# Editing a minibinder against RuvA

A lone tryptophan, set in a helix beside a leucine and a glutamate, marks this binding site on RuvA from Acidobacteriota, a subunit of the Holliday junction branch migration complex. The binder is a 65-residue miniprotein. All structures and binding effects here come from a computer model and its rating of the interface, not from measurement.

Target sequence: MIGRLEGQLQQLDPGTVLIDAGGVGYLVSTTLRSWESFGADDHASLWIHTSVRDDAIVLFGFPDRSELGAFERLIGISGVGPRIALAVLSGMSPGQLAEAVETGDFPRIQRTPGVGRKTAERIVLELKGRLDHVGTVGESDPALDAVSALVNLGYSEREASRAVNAARILPEADGLGGLIRQALQILTS

Starting binder: SLRRRFLRFFRRFYGDDDDDGFGYGEEDDEDDDEFEAKLERERKKNPEGYAFLLQYFERWLARLQ

In silico complex, binder last:
């Protein structure tokens, strides 16, 4: 099981990169948004979903845990595989997806290339109430960024989420920096 | 060729329901003409999604120059 790769990144066809980690080149499939964000000589770190098949190991890479989490929840839906999940996340951030799901806006999801009405409705139905850490207020929610920052510091997602949620109600937790500081005080006290 | 690059890119999104996932150049049985006809039908069904993908394809081509 490969959970993360870090190394020199080389863009291949859109949605595919090569990551050279310790002299091994890993082929990794990404969203189009992630793919477009990389430079030609980029050093990158990606969270990995490993899919093991009879004759292949397939890697899917994401810039943060929020996007990885959204991907893993999407592929758990009957009729939604990695192709559709990557397509959805290429057109919508995890926060935008969470918003569409919570408001029942399956037509917005249906705009995804290759997604029909039945699949879009199933995504809304199956994910309602299950994207808590992927974006409850939209893509610019500092709570999601604060959780990601704490996880990068070595805290578990549960610890980080609890601390951030507790910190959000504090008046000193204004902005991303304030939210991180208050959450860290909770985690270290 | 440009046509082959175009079709390969769009097959990532409009390929058949094949979460068989082994896509190592094991293409479906559709020839390029049949896929282009399918792609035109998909474009009419979801013009916004098609335009979104076309923008990425055009940016990628510009980087190859």
């Amino acid at each position: 099981m490969i959970g993360r790769l870090e190394g020199q990144l080389q863009q291949l066809d859109p949605g595919t990169v090569l990551i050279d980690a310790g002299g091994v080149g890993y082929l990794v499939s990404t969203t189009l948004r992630s793919w477009e964000s990389f430079g030609a000589d980029d050093h990158a770190s990606l969270w990995i979903h490993t899919s093991v098949r009879d004759d292949a190991i397939v890697l899917f890479g994401f810039p943060d845990r929020s996007e990885l989490g959204a991907f893993e929840r999407l592929i758990g839906i009957s009729g939604v595989g990695p192709r559709i999940a990557l397509a959805v996340l290429s057109g919508m951030s995890p926060g935008q997806l969470a918003e569409a799901v919570e408001t029942g806006d399956f037509p917005r999801i249906q705009r995804t290339p290759g997604v029909g009405r039945k699949t879009a409705e199933r995504i809304v139905l199956e994910l309602k109430g299950r994207l808590d850490h992927v974006g409850t207020v939209g893509e610019s929610d500092p709570a999601l960024d604060a959780v990601s920052a704490l996880v990068n510091l070595g805290y578990s997602e549960r610890e980080a989420s609890r601390a951030v949620n507790a910190a959000r109600i504090l008046p000193e937790a204004d902005g991303l920096g304030g939210l991180i500081r208050q959450a860290l005080q909770i985690l270290t006290s | 060729s440009l046509r082959r690059r175009f079709l390969r890119f769009f097959r990532r999104f409009y390929g058949d329901d094949d979460d068989d996932g082994f896509g190592y150049g094991e293409e479906d049985d559709e020839d390029d003409d049949e896929f282009e006809a399918k792609l035109e039908r998909e474009r009419k069904k979801n013009p916004e999604g098609y335009a979104f993908l076309l923008q990425y394809f055009e940016r990628w081509l510009a980087r190859l120059q």

At the start, the binder's fourth helix lays W60 against that tryptophan, target W35, and Y56 against target L32 and E36. Its first helix brings F9 and F13 to the same leucine. Binder R8, E48 and R59 form salt bridges with target D13, R111 and E36, respectively. Each candidate is built from, and compared with, the best design so far, called the template.

## D20Y + E48I

Predicted binding is essentially unchanged by D20Y + E48I, and the template stays. Binder D20 only grazes target R53, whereas tyrosine rests on target R53, F60 and P82. Isoleucine at 48 gives up the salt bridge to target R111, so the two effects may cancel.

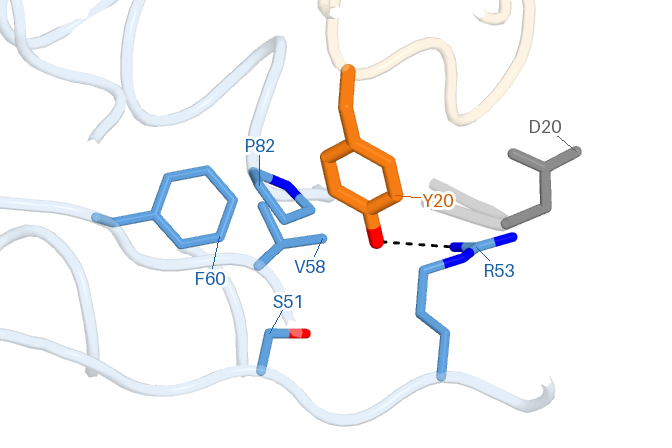
D20Y near target R53, F60 and P82, with the old binder overlaid on the new pose, the old side chain gray, the new one orange and the target blue. These views use one predicted model apiece and draw its polar contacts as dashes; the text follows the consensus of the predictions, so the two can differ.

## G21L + F52M

G21L + F52M gives a large predicted gain and becomes the template. In helix 2, a glycine with no lasting contact becomes a leucine lying against target F60 and R83. In helix 4, methionine meets target S90 and P113 where phenylalanine met G91. Burying leucine against an aromatic ring and an arginine's aliphatic stem plausibly helps, though neither edit is tested alone.

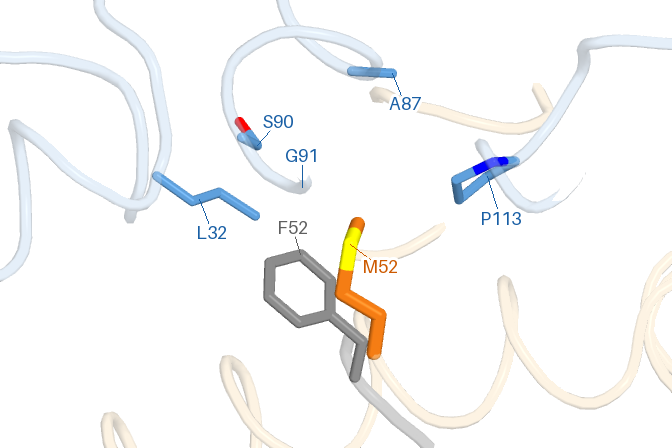
F52M beside target S90, G91 and P113.

## F9A + D17S + Y24Q

With F9A + D17S + Y24Q the modelled interface improves, and all three edits carry forward. In helix 1, alanine touches target D13 instead of P14 and L32. In the loops, S17 drops a backbone hydrogen bond to target R83, and Q24 loses a faint contact with target A56.

The binder shifts, bringing F13 to target L86, Y50 to target P113 and L53 to target L32. This new nonpolar packing may outweigh the local losses.

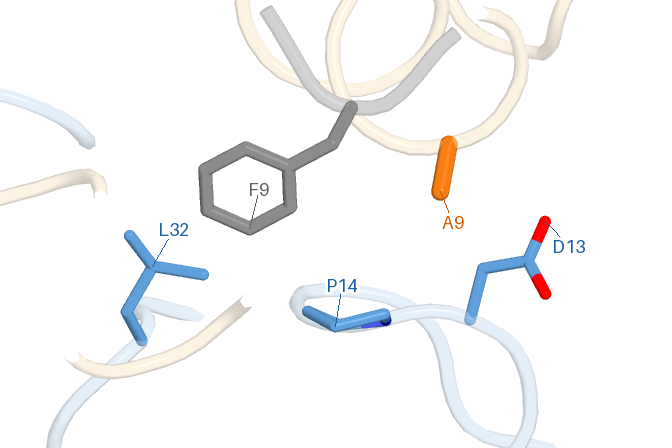
F9A with target D13, P14 and L32.

## F6Y + E58D

F6Y + E58D leaves predicted binding about level and is not kept. Neither position holds on to the target before or after, although binder S17 picks up a backbone hydrogen bond to target R83.

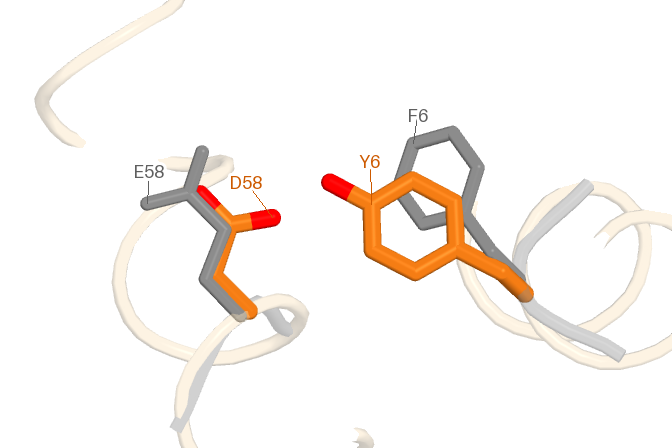
F6Y and E58D, with no target residue near enough to draw.

## F10L + L54D

F10L + L54D is predicted to boost binding and becomes the template. These positions, in helices 1 and 4, lack steady target contacts in either form. Elsewhere, binder R5 replaces A9 against target D13, and binder R12 hydrogen-bonds to target T16 and S29. The benefit seems indirect, perhaps from how helix 1 settles.

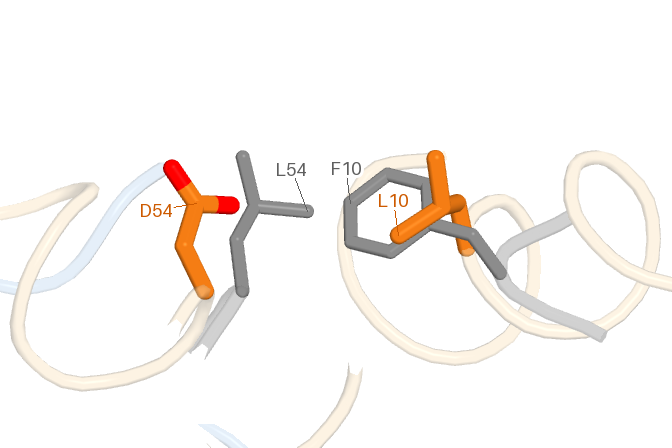
F10L and L54D, with no target residue in drawing range.

## G49Y + Y56P

A large predicted loss follows G49Y + Y56P, so both helix 4 edits are dropped. Tyrosine at 49 leans on target G91 and R111, where glycine only skimmed the surface. Proline at 56 keeps target L32 and E36 but trades R33 for W35, while binder F13 loses target G15 and L86. Proline lacks the amide hydrogen a helix needs and may distort this one; crowding at 49 could also contribute.

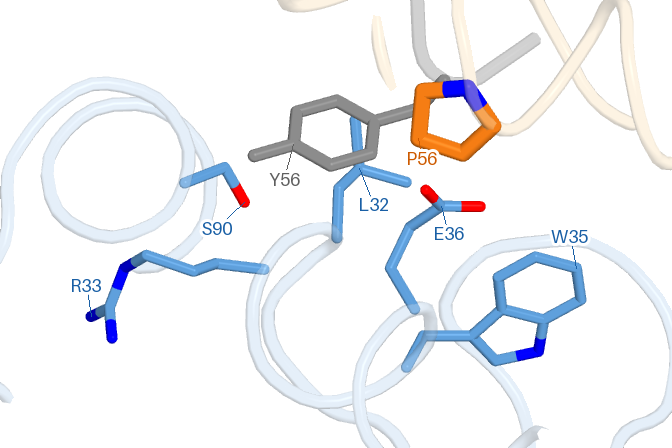
Y56P facing target L32, R33, W35 and E36.

## L7F + D28E + Q55R

The candidate L7F + D28E + Q55R is far inferior by the score and is set aside. None of these residues, old or new, steadily touches the target. Yet the pose moves, and binder F13 and D18 lose their hydrogen bonds to target R83. The contacts do not reveal which edit causes this.

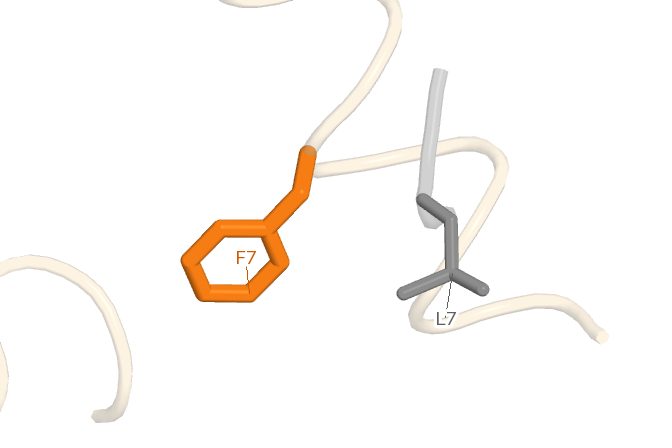
L7F, with the old binder overlaid on the new pose and no target residue close enough to show.

## G23A + D28E

G23A + D28E makes no clear difference to predicted binding, and the template stands. Both loop positions remain without stable target contacts, while binder F22 adds target S51. Since D28E is tolerated here, it is a less likely cause of the previous loss.

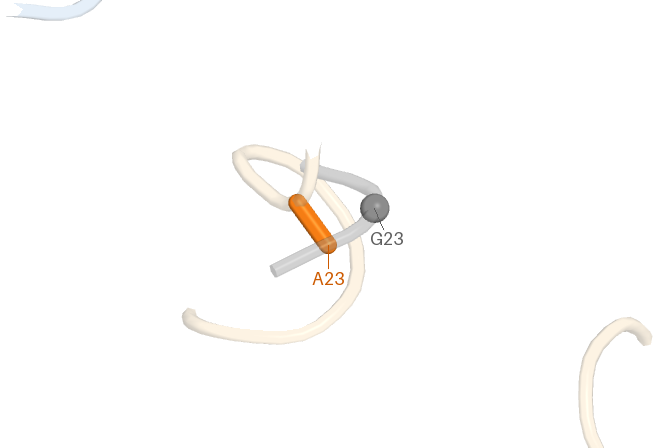
G23A, with no target residue near enough to draw.

## F6Y + E40A

The modelled interface holds about steady under F6Y + E40A, which is not adopted. Neither position 6 nor position 40, in helix 3, engages the target in either version. Binder R63 loses its hydrogen bond to target Q11 at little apparent cost.

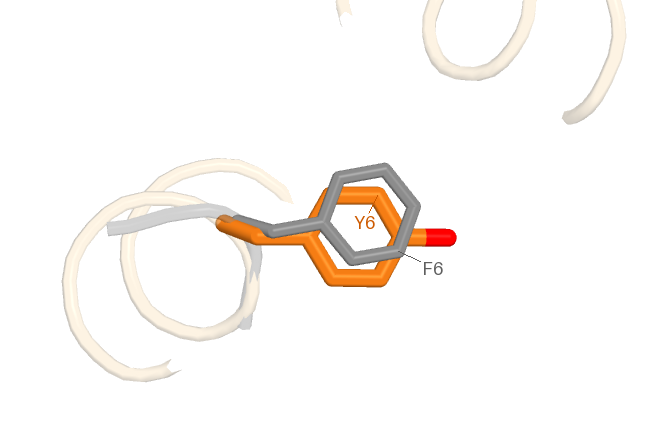
F6Y, with no target residue in drawing range.

## F13I + L21E

F13I + L21E is predicted to diminish binding and is discarded. Isoleucine at 13 retains target L32, L86 and A87 but loses G15 and the backbone hydrogen bond to R83. Leucine at 21 had nestled among target F60, P82, R83 and L86; glutamate merely brushes R83, and the pose shifts. That patch appears to favor nonpolar bulk despite its arginine, although F13I may share the blame.

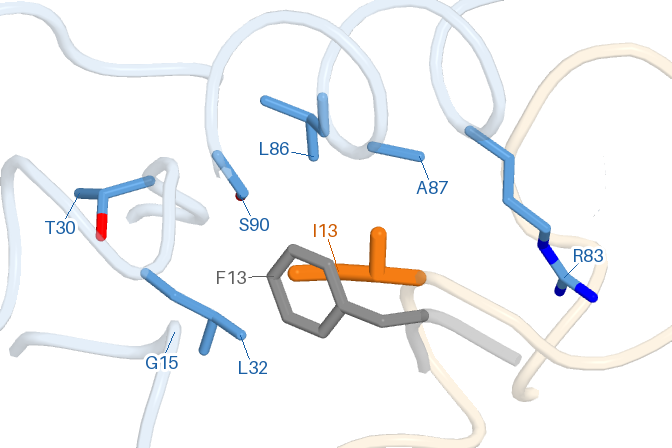
F13I among target G15, L32, R83, L86 and A87.

## F22D + N46W

Predicted binding is sharply reduced by F22D + N46W, leaving the template in place. In helix 2, F22 had covered target R53, V58 and F60, and aspartate holds none of them. Loop residue 46 swaps its hydrogen bond to the target R111 backbone for backbone bonds to target Q110, T112 and V115, and packs along T112 to V115. The pose shifts. The lost phenyl ring may outweigh these additions, or the tryptophan may itself displace the binder.

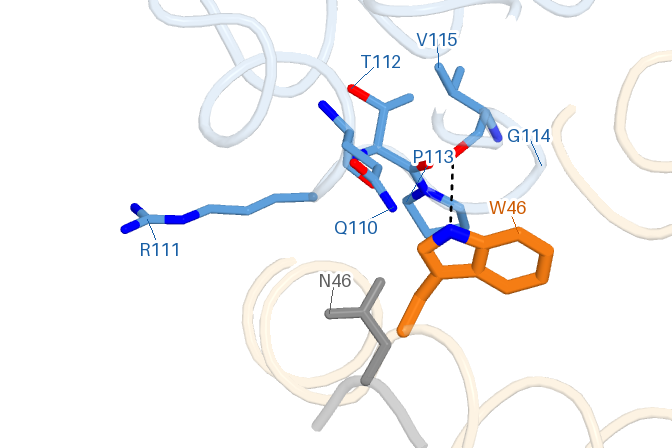
N46W alongside target residues Q110 to V115.

## D16E + F22E + G49V

D16E + F22E + G49V brings a large predicted loss and is rejected. The model cannot place this candidate reliably, so its contacts are unknown. In the template, D16 lightly touches target R83, G49 skims target R111 and P113, and F22 is well packed. A charge at 22 and a branched side chain at 49 are both plausible causes.

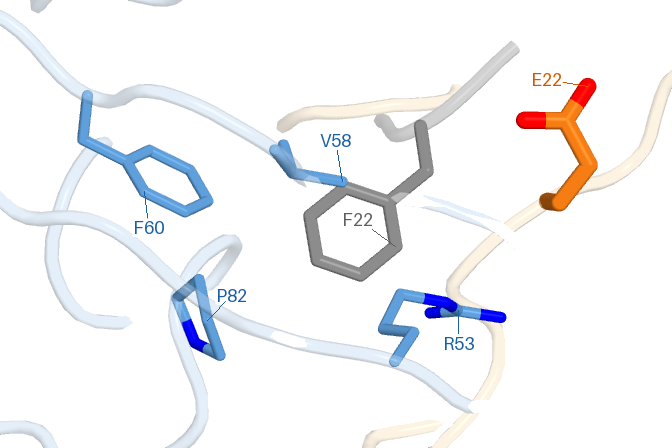
F22E, overlaid on the earlier design's pose, near target R53, V58, F60 and P82.

## R5E + S17F + G49S

Under R5E + S17F + G49S the modelled interface deteriorates greatly, and the template is retained. Reversing the charge at 5 removes the salt bridge to target D13 and may introduce repulsion. Phenylalanine at 17 turns a marginal contact into packing on target R83, I84, A87 and P113, and serine at 49 hydrogen-bonds to the target R111 backbone. However, the binder shifts, separating its R12 from target S29 and its F13 from target G15. The new contacts may come at the expense of better ones.

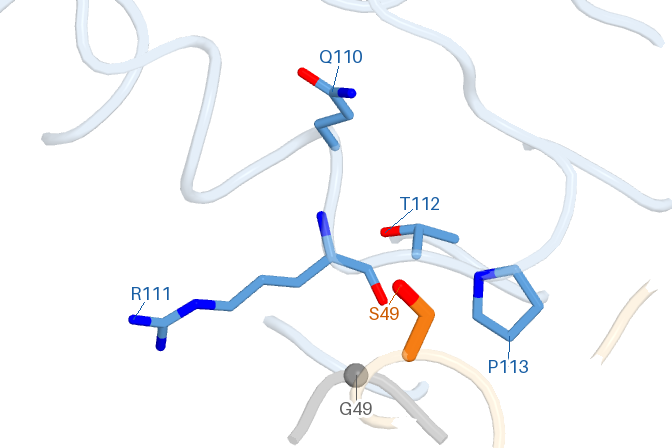
G49S next to target Q110, R111, T112 and P113.

## F6Y + D20A + E42R

F6Y + D20A + E42R is superior by the score and becomes the template. None of these positions has a persistent target contact before or after, and binder F22 gains target S51. That contact also appeared in a neutral candidate, so the gain is largely unexplained. F6Y brought no benefit in earlier pairings, which tentatively points to D20A or E42R; alanine might steady helix 2.

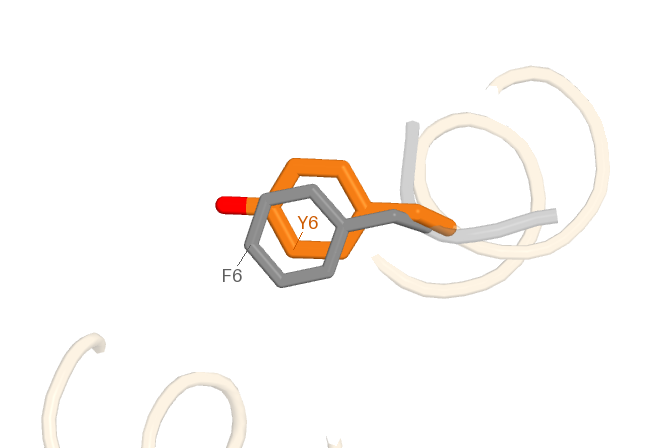
F6Y, with no target residue close enough to show.

## F22D + R63Y

F22D + R63Y yields a predicted loss and is not carried forward. Phenylalanine had rested on target S51, R53, V58 and F60, whereas aspartate only grazes target R53, A56 and V58. Tyrosine at 63 forfeits the hydrogen bond to target Q11. Losing that bond seemed harmless earlier, making F22D the likelier cause.

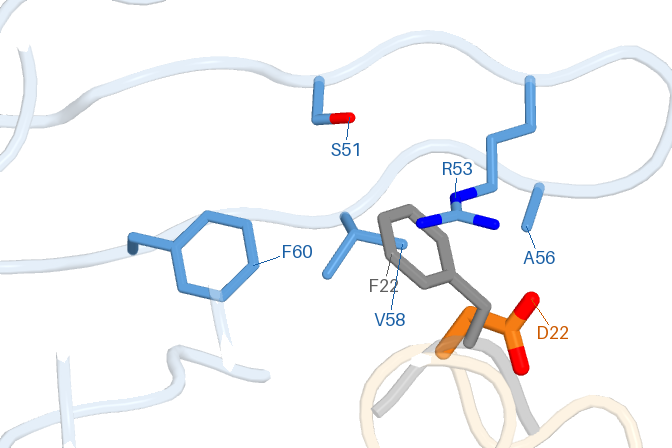
F22D facing target S51, R53, V58 and F60.

## S17D + Q24Y

With S17D + Q24Y, predicted binding is reduced, and the template stays. Both edits restore starting residues. Aspartate regains the backbone hydrogen bond to target R83, but tyrosine loses the bond that Q24 now makes to target D55. Binder D18 also leaves target G81, and binder L21 leaves target L86, suggesting that these loop positions help seat helix 2.

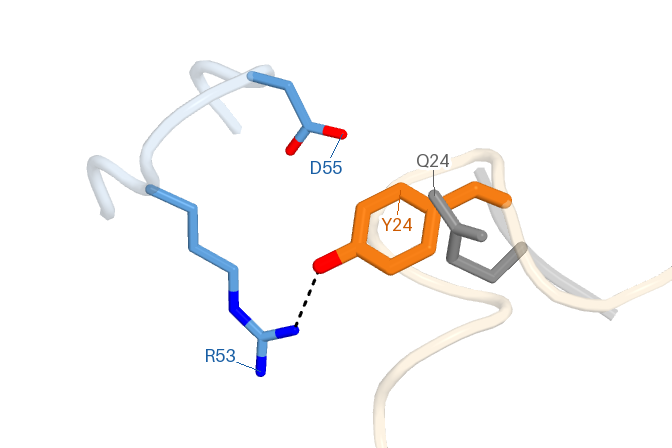
Q24Y near target R53 and D55.

## The final design

The best design is the template reached with F6Y + D20A + E42R, which also carries G21L + F52M, F9A + D17S + Y24Q and F10L + L54D. It shows a large predicted gain over the start, and its interface is modelled with confidence.

Final binder: SLRRRYLRALRRFYGDSDDALFGQGEEDDEDDDEFEAKLERRRKKNPEGYAMLDQYFERWLARLQ

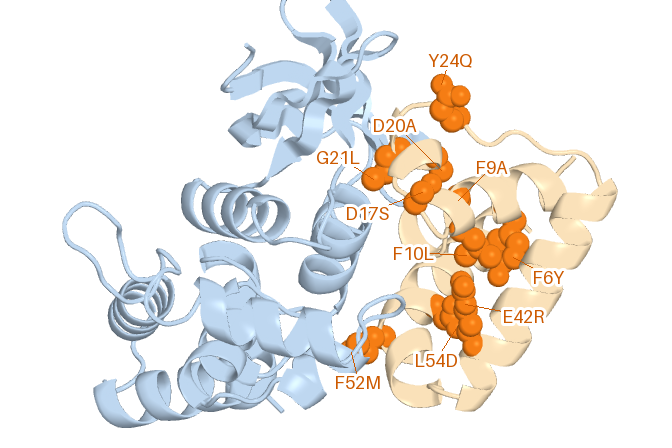
The whole final complex, with the target pale blue, the binder pale orange and side chains that differ from the start as orange spheres.

## What this target wants from a binder

The predictions favor nonpolar side chains on binder helix 2: leucine at 21 against target F60, P82, R83 and L86, and phenylalanine at 22 against target S51, R53, V58 and F60. A second nonpolar cluster places binder F13, L53, Y56 and F57 around target L32, with binder W60 on target P14 and W35. Binder Y14 and Y50 cover target P113, and binder M52 ends up on target R111. Several of these residues are never edited, so their value is inferred from contacts alone.

Around this core, the favored design matches charges, pairing binder R5, D19, E48 and R59 with target D13, R53, R111 and E36, respectively. Binder R12 hydrogen-bonds to target T16 and S29, and the loops carry neutral polar residues at 17 and 24.

The predictions argue against acidic residues at binder positions 5, 21 and 22, proline at 56, and replacing glycine at 49, though each warning rests on combined edits. They also discourage adding bulky aromatics just to make contacts: tryptophan at 46 and phenylalanine at 17 each touch more of the target, yet both accompany a shifted pose and a large predicted loss.